# Nanobody design against an RCK N-terminal domain-containing protein

The target was an RCK N-terminal domain-containing protein, possibly a single domain of it. The binding site was a helical surface that combined hydrophobic side chains with acidic and basic ones.

Target sequence: MLIFGHPLINMQKFSHYKNIFIKTNVNCFDYNEQNIKSAKEEKVDFAIYVKNDDEVLLSNALGAKYILIEDENLAKIASKMAEFYMFDSKILFLLDNLENNLKKAYELSVDGVCLKSHIRQS

Starting nanobody: EVKLVESGGGLVQPGGSLRLSCAASGFTVSTNIMGWYRQTPGKQRDLVADIYKSGITRYGDSVKGRFTISRDNTKNTVYLQMNSLKPEDTAVYYCARHDFTGDAATTYWGQGTQVTVSS

Predicted starting complex, target first:
């Protein structure tokens, strides 16, 4: 299980995208095909906040490194899709804190978790 | 009960066209991920086309530009329009519904319809 945001675990940094990509970071934004096109053209890593199962499927097909999910039911669906379609993208469940939430993430069968505080404002 | 019934297969000459139909019952096609797959003897089933809940479509590389997946929500039916058919398109074609909402991922399959492209 991947864990983004634990102080003792060294993982790639995430940044919320507004208008400038950070080449060393995973650039995070809501599902937006113009932003996806731009990220692919600049060859940067990106992650997408998804709200429904179409966005999960399309985010993987369009080359997102991570798929960021806040809703538990969507995370369960996305994990099954990822296994069925053999996603290259990793499913990350968004958490406010790690306490008492890792068991839930394991039960959702997600690839990992990401603390919301790990995603830096840009 | 979930049922998928394919029709429209047959024998056709190279360069010809066929339209496959998949009549669905027990669920609504517009609120499900639907697809067409094909299988030749000795090989696994290959994705031909998907249609997502939003209406967005995806195609296998070998059929892109020649085949079109669509649906008619009033008839609860999914179609595959196949144009410019080649001998390599000869296969059994299956309609599929993918359901990821239960405890396990479930795919519902039709019985298949044979498409043969031959001179």
């Amino acid at each position: 299980m991947l864990i983004f945001g634990h102080p003792l675990i060294n993982m790639q940094k995430f940044s919320h995208y507004k208008n400038i990509f950070i080449k060393t970071n995973v650039n995070c934004f809501d599902y937006n095909e113009q932003n996806i096109k731009s990220a692919k053209e600049e060859k940067v890593d990106f992650a997408i906040y998804v709200k429904n199962d179409d966005e999960v499927l399309l985010s993987n097909a369009l080359g997102a490194k991570y798929i960021l999910i806040e809703d538990e039911n969507l995370a369960k669906i996305a994990s099954k899709m990822a296994e069925f379609y053999m996603f290259d993208s990793k499913i990350l469940f968004l958490l406010d804190n790690l306490e008492n939430n890792l068991k839930k993430a394991y039960e959702l069968s997600v690839d990992g978790v990401c603390l919301k505080s790990h995603i830096r404002q840009s | 009960e979930v049922k998928l019934v394919e029709s429209g297969g047959g024998l056709v000459q190279p360069g010809g066209s066929l339209r496959l139909s998949c009549a669905a019952s027990g669920f609504t096609v517009s609120t499900n991920i639907m697809g067409w797959y094909r299988q030749t003897p000795g090989k696994q089933r290959d994705l031909v086309a998907d249609i997502y809940k939003s209406g967005i479509t995806r195609y296998g590389d070998s059929v892109k530009g020649r085949f079109t997946i669509s649906r008619d929500n009033t008839k609860n039916t999914v179609y595959l329009q196949m144009n410019s058919l080649k001998p390599e398109d000869t296969a059994v074609y299956y309609c599929a519904r993918h359901d990821f909402t239960g405890d396990a991922a479930t795919t519902y399959w039709g019985q298949g319809t044979q498409v043969t492209v031959s001179s």

Numbering runs sequentially along each chain and follows no antibody scheme. Initially, the binder's CDR2 loop lay against target Asp53, Asp54, Leu57 and Leu58, while CDR3 met target Lys80, Met81, Phe84 and Tyr85. Every structure and every gain, loss or tie below was computed rather than measured.

## 1. Gly102Ala

The Gly102Ala substitution was predicted to stabilize binding, and this design became the current lead. In CDR3, glycine had offered a backbone hydrogen bond to target Lys80, whereas alanine rested against target Lys76. Its methyl group probably supplied useful packing, and it may also have made the loop less flexible.

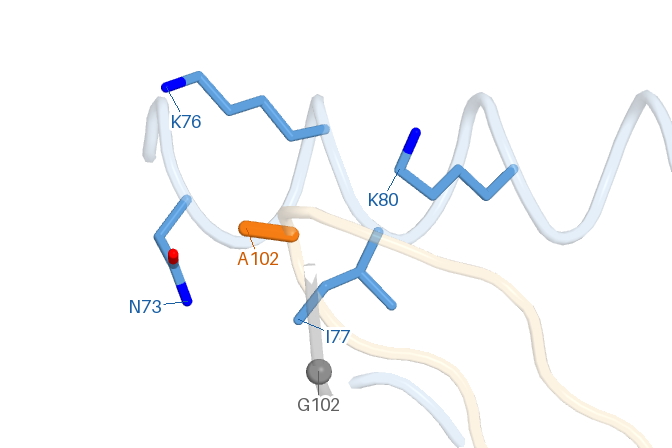
Gly102Ala near target Asn73, Lys76, Ile77 and Lys80, with the old binder laid onto the new pose, the old residue in gray, the new in orange and the target's in blue. In every panel, a dashed line is a polar contact in that particular model; the discussion ignores those that don't recur across predictions.

## 2. Ile33Thr

Applied to the current lead, Ile33Thr yielded a far looser predicted binder and was dropped. Isoleucine in CDR1 had leaned on target Leu57, and with threonine the nanobody could not be placed reliably. In this arrangement of the interface, a smaller, polar side chain may have given up hydrophobic contact with nothing in return.

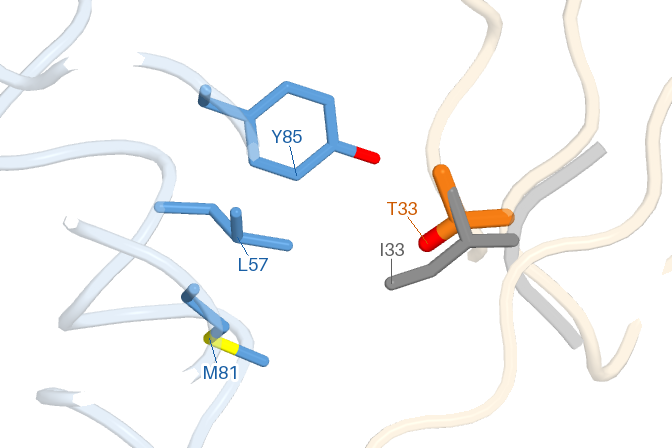
Ile33Thr beside target Leu57, Met81 and Tyr85.

## 3. Ser54Gln + Phe100Trp

Predicted binding deteriorated sharply after Ser54Gln + Phe100Trp, and neither was kept. Binder Ser54 had made a backbone hydrogen bond to target Asp54, and binder Phe100 had nestled among target Lys80, Met81, Phe84 and Tyr85. No dependable complex emerged for the variant. Tryptophan may have been too bulky for that space, although the glutamine could also have been responsible.

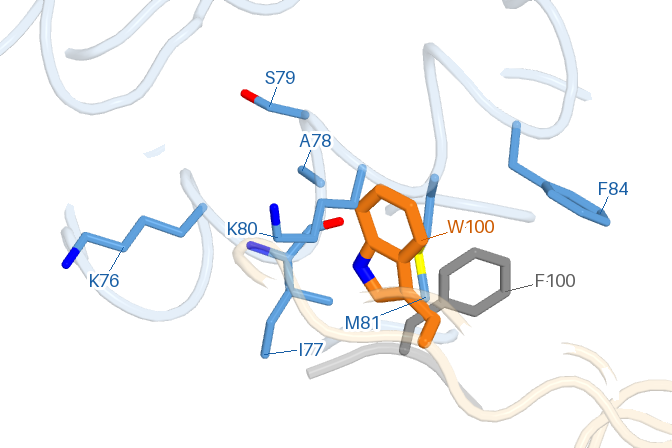
Phe100Trp laid onto the earlier design's pose, near target Lys76, Ile77, Lys80, Met81 and Phe84.

## 4. Ile33Thr + Ser54Asp

Ile33Thr + Ser54Asp left the nanobody a much weaker predicted binder, so the current lead stood. The original residues had touched target Leu57 and Asp54, respectively, but the variant's position was uncertain. An aspartate near target Asp54 could be repelled, yet Ile33Thr alone had already caused a large loss in this background.

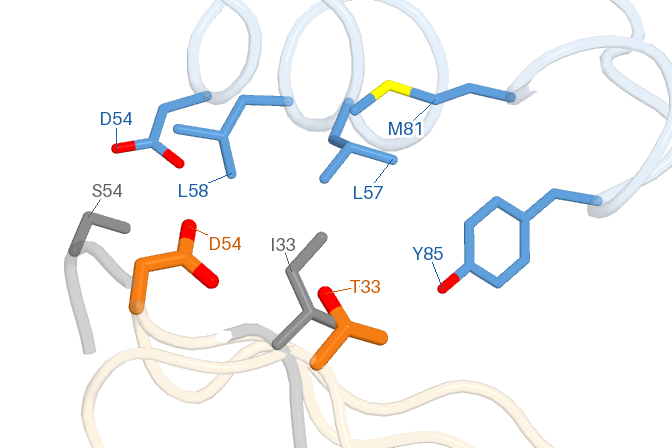
Ile33Thr + Ser54Asp with target Asp54, Leu57, Leu58, Met81 and Tyr85.

## 5. Val29Asn + Ala105Leu

Val29Asn + Ala105Leu was predicted to make the nanobody bind better, and both entered the current lead. Binder position 29 had no lasting target contact before or after. At 105, alanine had packed against target Lys80, while leucine only grazed Lys80 and Phe84.

The larger changes lay elsewhere. Binder Thr31 gained packing and a hydrogen bond with target Asp53, and binder Ile33 moved from target Leu57 to Phe84. Binder Ser54 lost its bond to target Asp54, and binder Phe100 left target Tyr85. The benefit may have come from this resettling, which could not be assigned to either substitution alone.

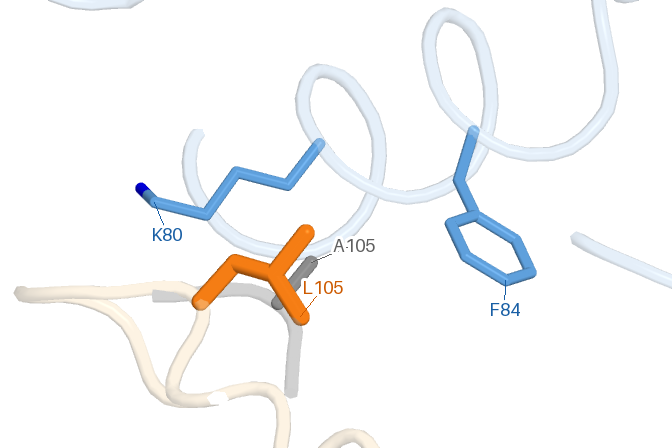
Ala105Leu next to target Lys80 and Phe84.

## 6. Thr31His

Built from the current lead, the Thr31His variant was by far the weaker predicted binder and was discarded. Like threonine, histidine touched and hydrogen-bonded to target Asp53, but binder Tyr52 lost its bond to the backbone of target Asp54. The larger ring may have disturbed its neighbors, though these contacts did not explain so large a drop.

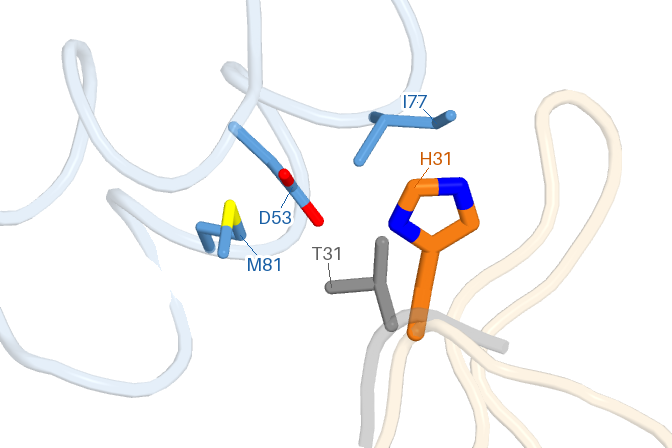
Thr31His with target Asp53, Ile77 and Met81.

## 7. Asp50Glu + Asp103Trp

The computed verdict on Asp50Glu + Asp103Trp was a strong destabilization of binding, and the pair was set aside. Binder Asp50 had only brushed target Phe84 and Tyr85, and binder Asp103 had skimmed target Lys80. The variant found no convincing placement. Both replacements added bulk, but such light contacts did not reveal which mattered.

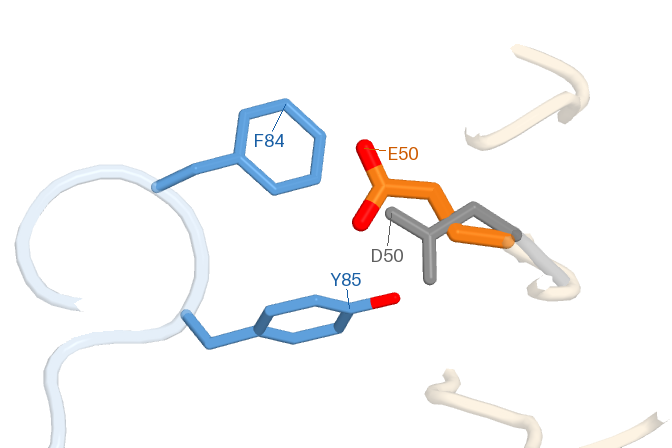
Asp50Glu laid onto the earlier design's pose, beside target Phe84 and Tyr85.

## 8. Leu105Phe

Leu105Phe yielded a binder predicted to be about equivalent to the current lead, which kept its leucine. Phenylalanine settled against target Phe84, where leucine had made only glancing contact with Lys80 and Phe84. Binder Thr31 also reached target Ile77. The added packing brought no clear advantage, suggesting that this CDR3 position did not need an aromatic ring.

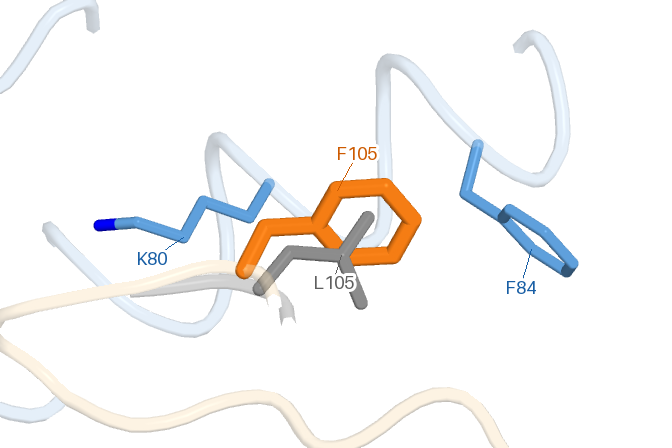
Leu105Phe near target Lys80 and Phe84.

## 9. Tyr52Thr + Asp103Tyr

Modelled binding deteriorated after Tyr52Thr + Asp103Tyr, and neither was carried forward. Binder Tyr52 had hydrogen-bonded to target Asp53 and Asp54, including the latter's backbone, while lying against Asp54, Leu57 and Met81. Threonine merely touched target Leu57 and Tyr85, and binder Lys53 lost its salt bridge to target Asp53. Binder position 103 stayed at the fringe of target Lys80, so losing Tyr52 was the likelier cause, though this design did not isolate it.

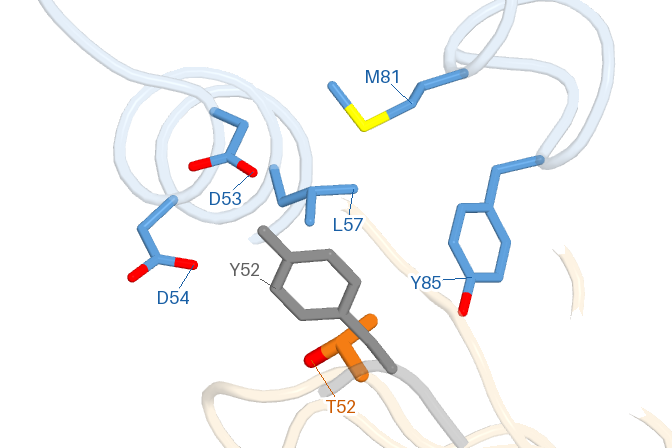
Tyr52Thr among target Asp53, Asp54, Leu57, Met81 and Tyr85.

## 10. His98Val + Ala104Trp

His98Val + Ala104Trp made the nanobody bind far worse in the prediction and was rejected. Valine kept the histidine's contact with target Phe84, and tryptophan, like alanine, hardly reached target Lys80. Binder Tyr52 lost its bond to the backbone of target Asp54. These modest changes left the size of the loss unexplained.

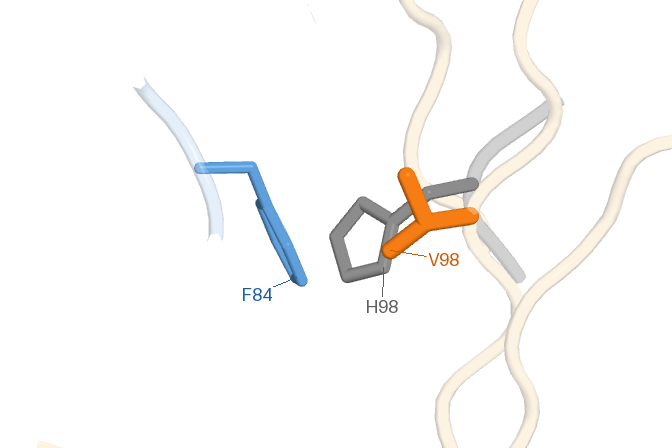
His98Val beside target Phe84.

## 11. Thr31Ile + Thr106Glu

The Thr31Ile + Thr106Glu variant was a weaker predicted binder than the current lead and was not kept. Isoleucine lay against target Asp53 and Ile77 but lacked threonine's hydrogen bond to Asp53. Binder Tyr52 also stopped hydrogen-bonding to target Asp54. Binder position 106 made no consistent contact in either form, which pointed tentatively to the missing hydroxyl at 31.

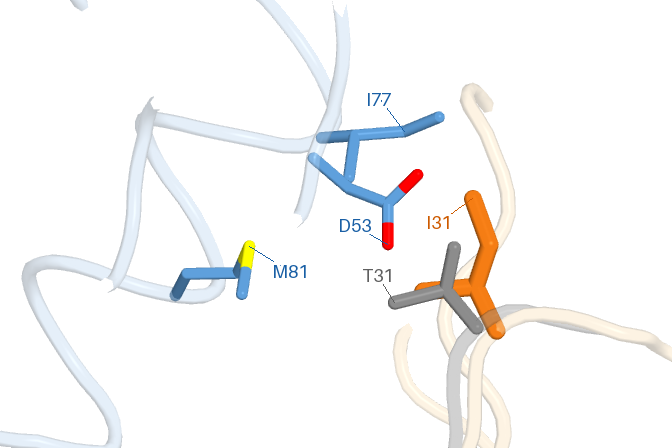
Thr31Ile with target Asp53, Ile77 and Met81.

## 12. Tyr52Arg

Tyr52Arg was computed to be strongly destabilizing for binding, so tyrosine stayed. It had combined hydrogen bonds to target Asp53 and Asp54 with packing against Leu57 and Met81, whereas the arginine variant could not be positioned with any certainty. A positive charge near the aspartates apparently could not replace a rigid ring tipped with a hydroxyl.

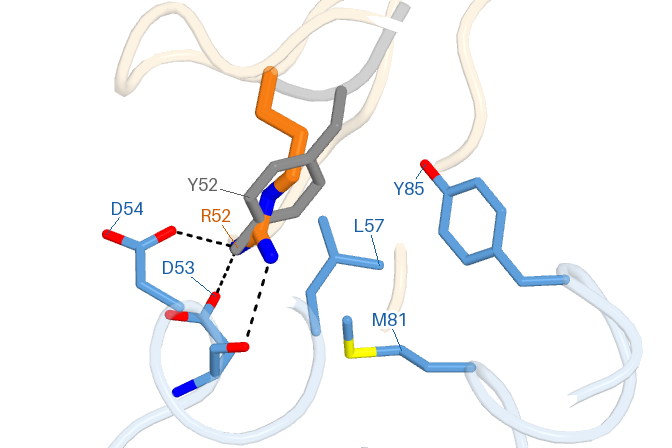
Tyr52Arg near target Asp53, Asp54, Leu57, Met81 and Tyr85.

## 13. Ala102Glu

Ala102Glu left the nanobody a weaker predicted binder and was dropped. In the current lead, alanine touched target Asn73 and Lys76 and made a backbone hydrogen bond to Lys80. Glutamate retained all of this, adding a hydrogen bond to target Asn73 and contact with Ile77. The cost of confining a flexible, charged side chain and stripping water from it may have outweighed those additions.

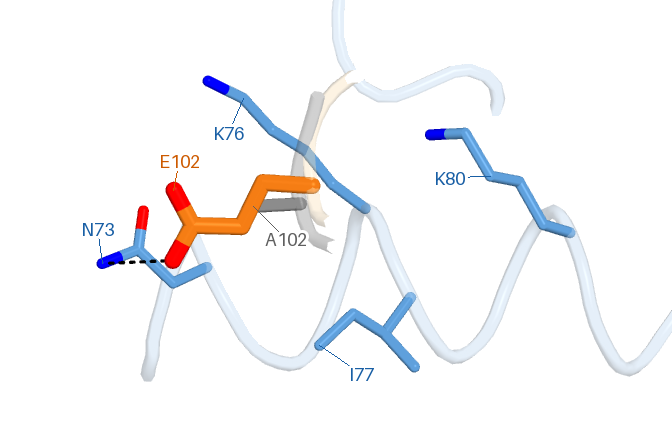
Ala102Glu among target Asn73, Lys76, Ile77 and Lys80.

## 14. Thr31Asp + Leu105Lys

Thr31Asp + Leu105Lys was predicted to make binding far worse, and the current lead was unchanged. Aspartate replaced threonine's hydrogen bond to target Asp53 with a close approach of like charges. Binder Tyr52 lost its hydrogen bonding to target Asp54, and binder Lys53 its salt bridge to target Asp53. The new lysine rested on target Phe84, which leucine had only grazed. Repulsion at the acidic patch was a plausible cause, although the lysine could have contributed.

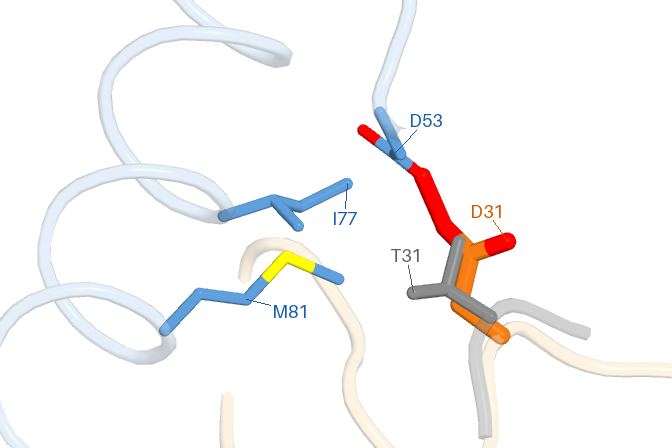
Thr31Asp beside target Asp53, Ile77 and Met81.

## 15. Tyr52Met

Made from the current lead, the Tyr52Met variant was the weaker predicted binder and was set aside. Methionine contacted target Leu57 and Tyr85 but made none of tyrosine's hydrogen bonds to Asp53 and Asp54. Binder Lys53 lost its salt bridge, and binder Ile56 shifted from target Leu57 to Ala61. Hydrophobic packing alone seemed insufficient at position 52.

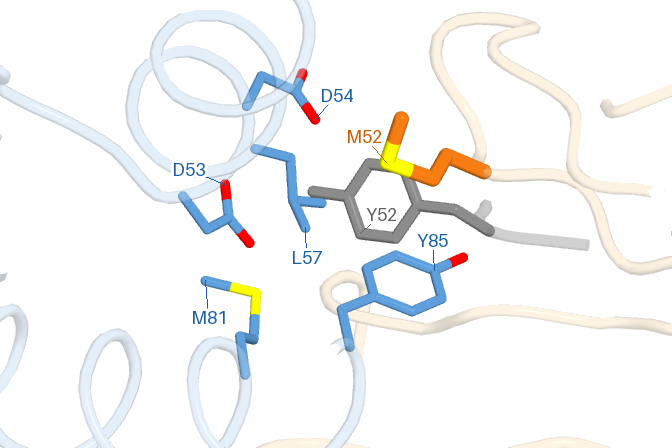
Tyr52Met with target Asp53, Asp54, Leu57, Met81 and Tyr85.

## 16. Ile33Thr

Ile33Thr was predicted to stabilize binding in this background, and the design became the current lead. Isoleucine had by now been lying against target Phe84 and Tyr85. Threonine kept the Phe84 contact and hydrogen-bonded to Tyr85. Binder Leu105 also settled onto target Phe84, while binder Tyr52 lost its bond to the backbone of target Asp54, evidently a tolerable loss.

In design 2, the same substitution had replaced an isoleucine facing target Leu57. The shift in design 5 had probably brought a partner for the hydroxyl within reach.

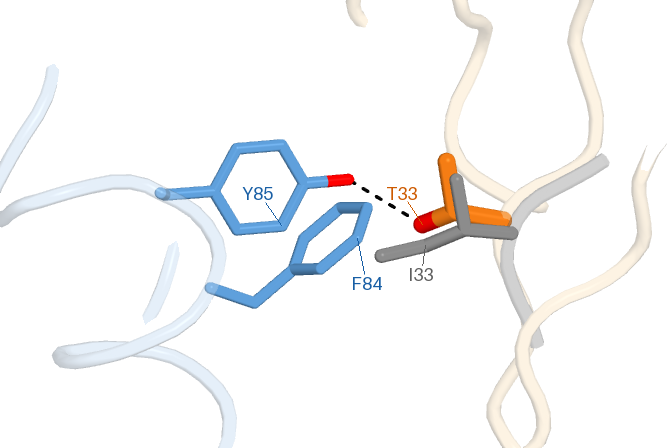
Ile33Thr next to target Phe84 and Tyr85.

## 17. Ala102Gly + Leu105Ala

Ala102Gly + Leu105Ala, a return to the starting residues at both positions, yielded a far looser predicted binder and was rejected. Glycine kept the backbone bond to target Lys80 but lost contact with Asn73 and Lys76. Alanine at 105 scarcely reached target Lys80, where leucine had covered Lys80 and Phe84. Binder Tyr52 also parted from target Asp54. Together, these CDR3 side chains appeared to help seat the whole interface.

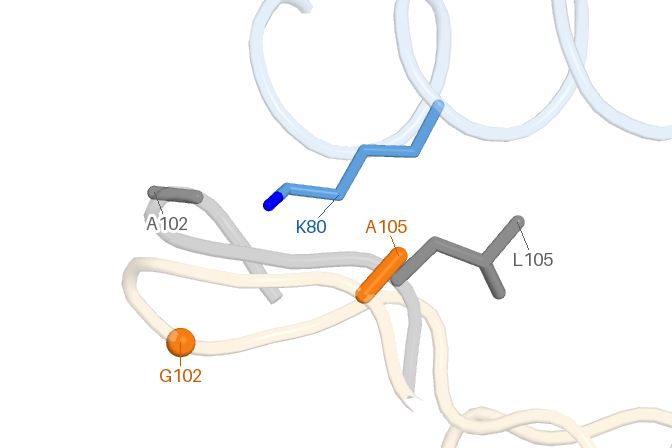
Ala102Gly + Leu105Ala near target Lys80, with the old binder laid onto the new pose.

## 18. Thr33Val + Gly55Ile

Predicted binding improved after Thr33Val + Gly55Ile, and both joined the current lead. Valine gave up threonine's hydrogen bond but packed against target Phe84 and Tyr85. In CDR2, isoleucine reached target Leu58, where glycine had made no regular contact. Binder Lys53 lost its salt bridge to target Asp53 and moved against Asp54, while binder Tyr52 and Ile56 left target Met81 and Leu57, respectively. New hydrophobic packing may explain the gain, but neither substitution was tested alone.

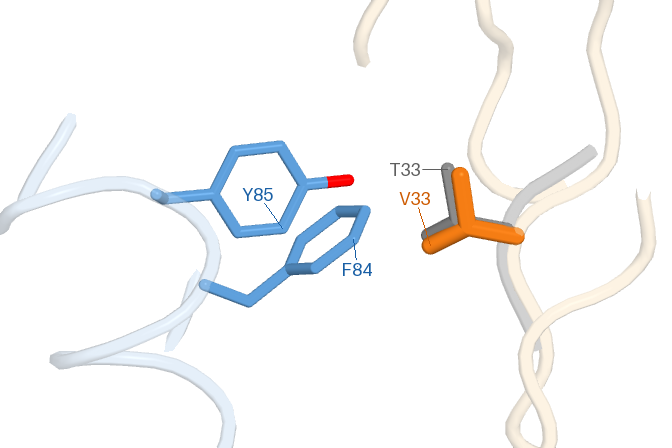
Thr33Val beside target Phe84 and Tyr85.

## The final design

Design 18 was the best overall and was predicted to bind far better than the starting nanobody, with a confidently modelled interface. It carried Val29Asn + Ile33Val + Gly55Ile + Gly102Ala + Ala105Leu.

Final sequence: EVKLVESGGGLVQPGGSLRLSCAASGFTNSTNVMGWYRQTPGKQRDLVADIYKSIITRYGDSVKGRFTISRDNTKNTVYLQMNSLKPEDTAVYYCARHDFTADALTTYWGQGTQVTVSS

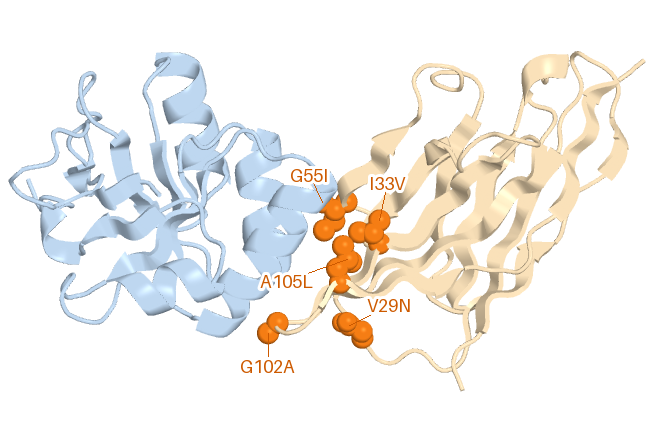
The whole final complex, with the target in pale blue, the binder in pale orange and side chains that differ from the start as orange spheres.

## What this target wants from a binder

At the acidic patch, the predictions favored hydroxyl-bearing side chains of particular shapes. Binder Thr31 hydrogen-bonded to target Asp53, and binder Tyr52 bonded to target Asp54 while covering Leu57. Every design replacing either fared worse. Binder Lys53 added a salt bridge, ultimately with target Asp54.

Elsewhere, the predictions mostly favored nonpolar packing. Binder Val33, His98 and Phe100 gathered around target Phe84, with Phe100 also meeting target Lys80 and Met81. Binder Val33 and Arg58 lay against target Tyr85, and binder Ile55 against target Leu58. At binder position 102, alanine suited the surface near target Asn73 and Lys76 better than glycine or glutamate, while leucine and phenylalanine served about equally at 105.

The predictions disfavored designs that put an acid beside the target's aspartates or tryptophan into CDR3, although those changes only ever came paired with others. Threonine at binder position 33 was favored only once it could bond to target Tyr85, so a polar group there seemed worth avoiding unless a partner was in reach.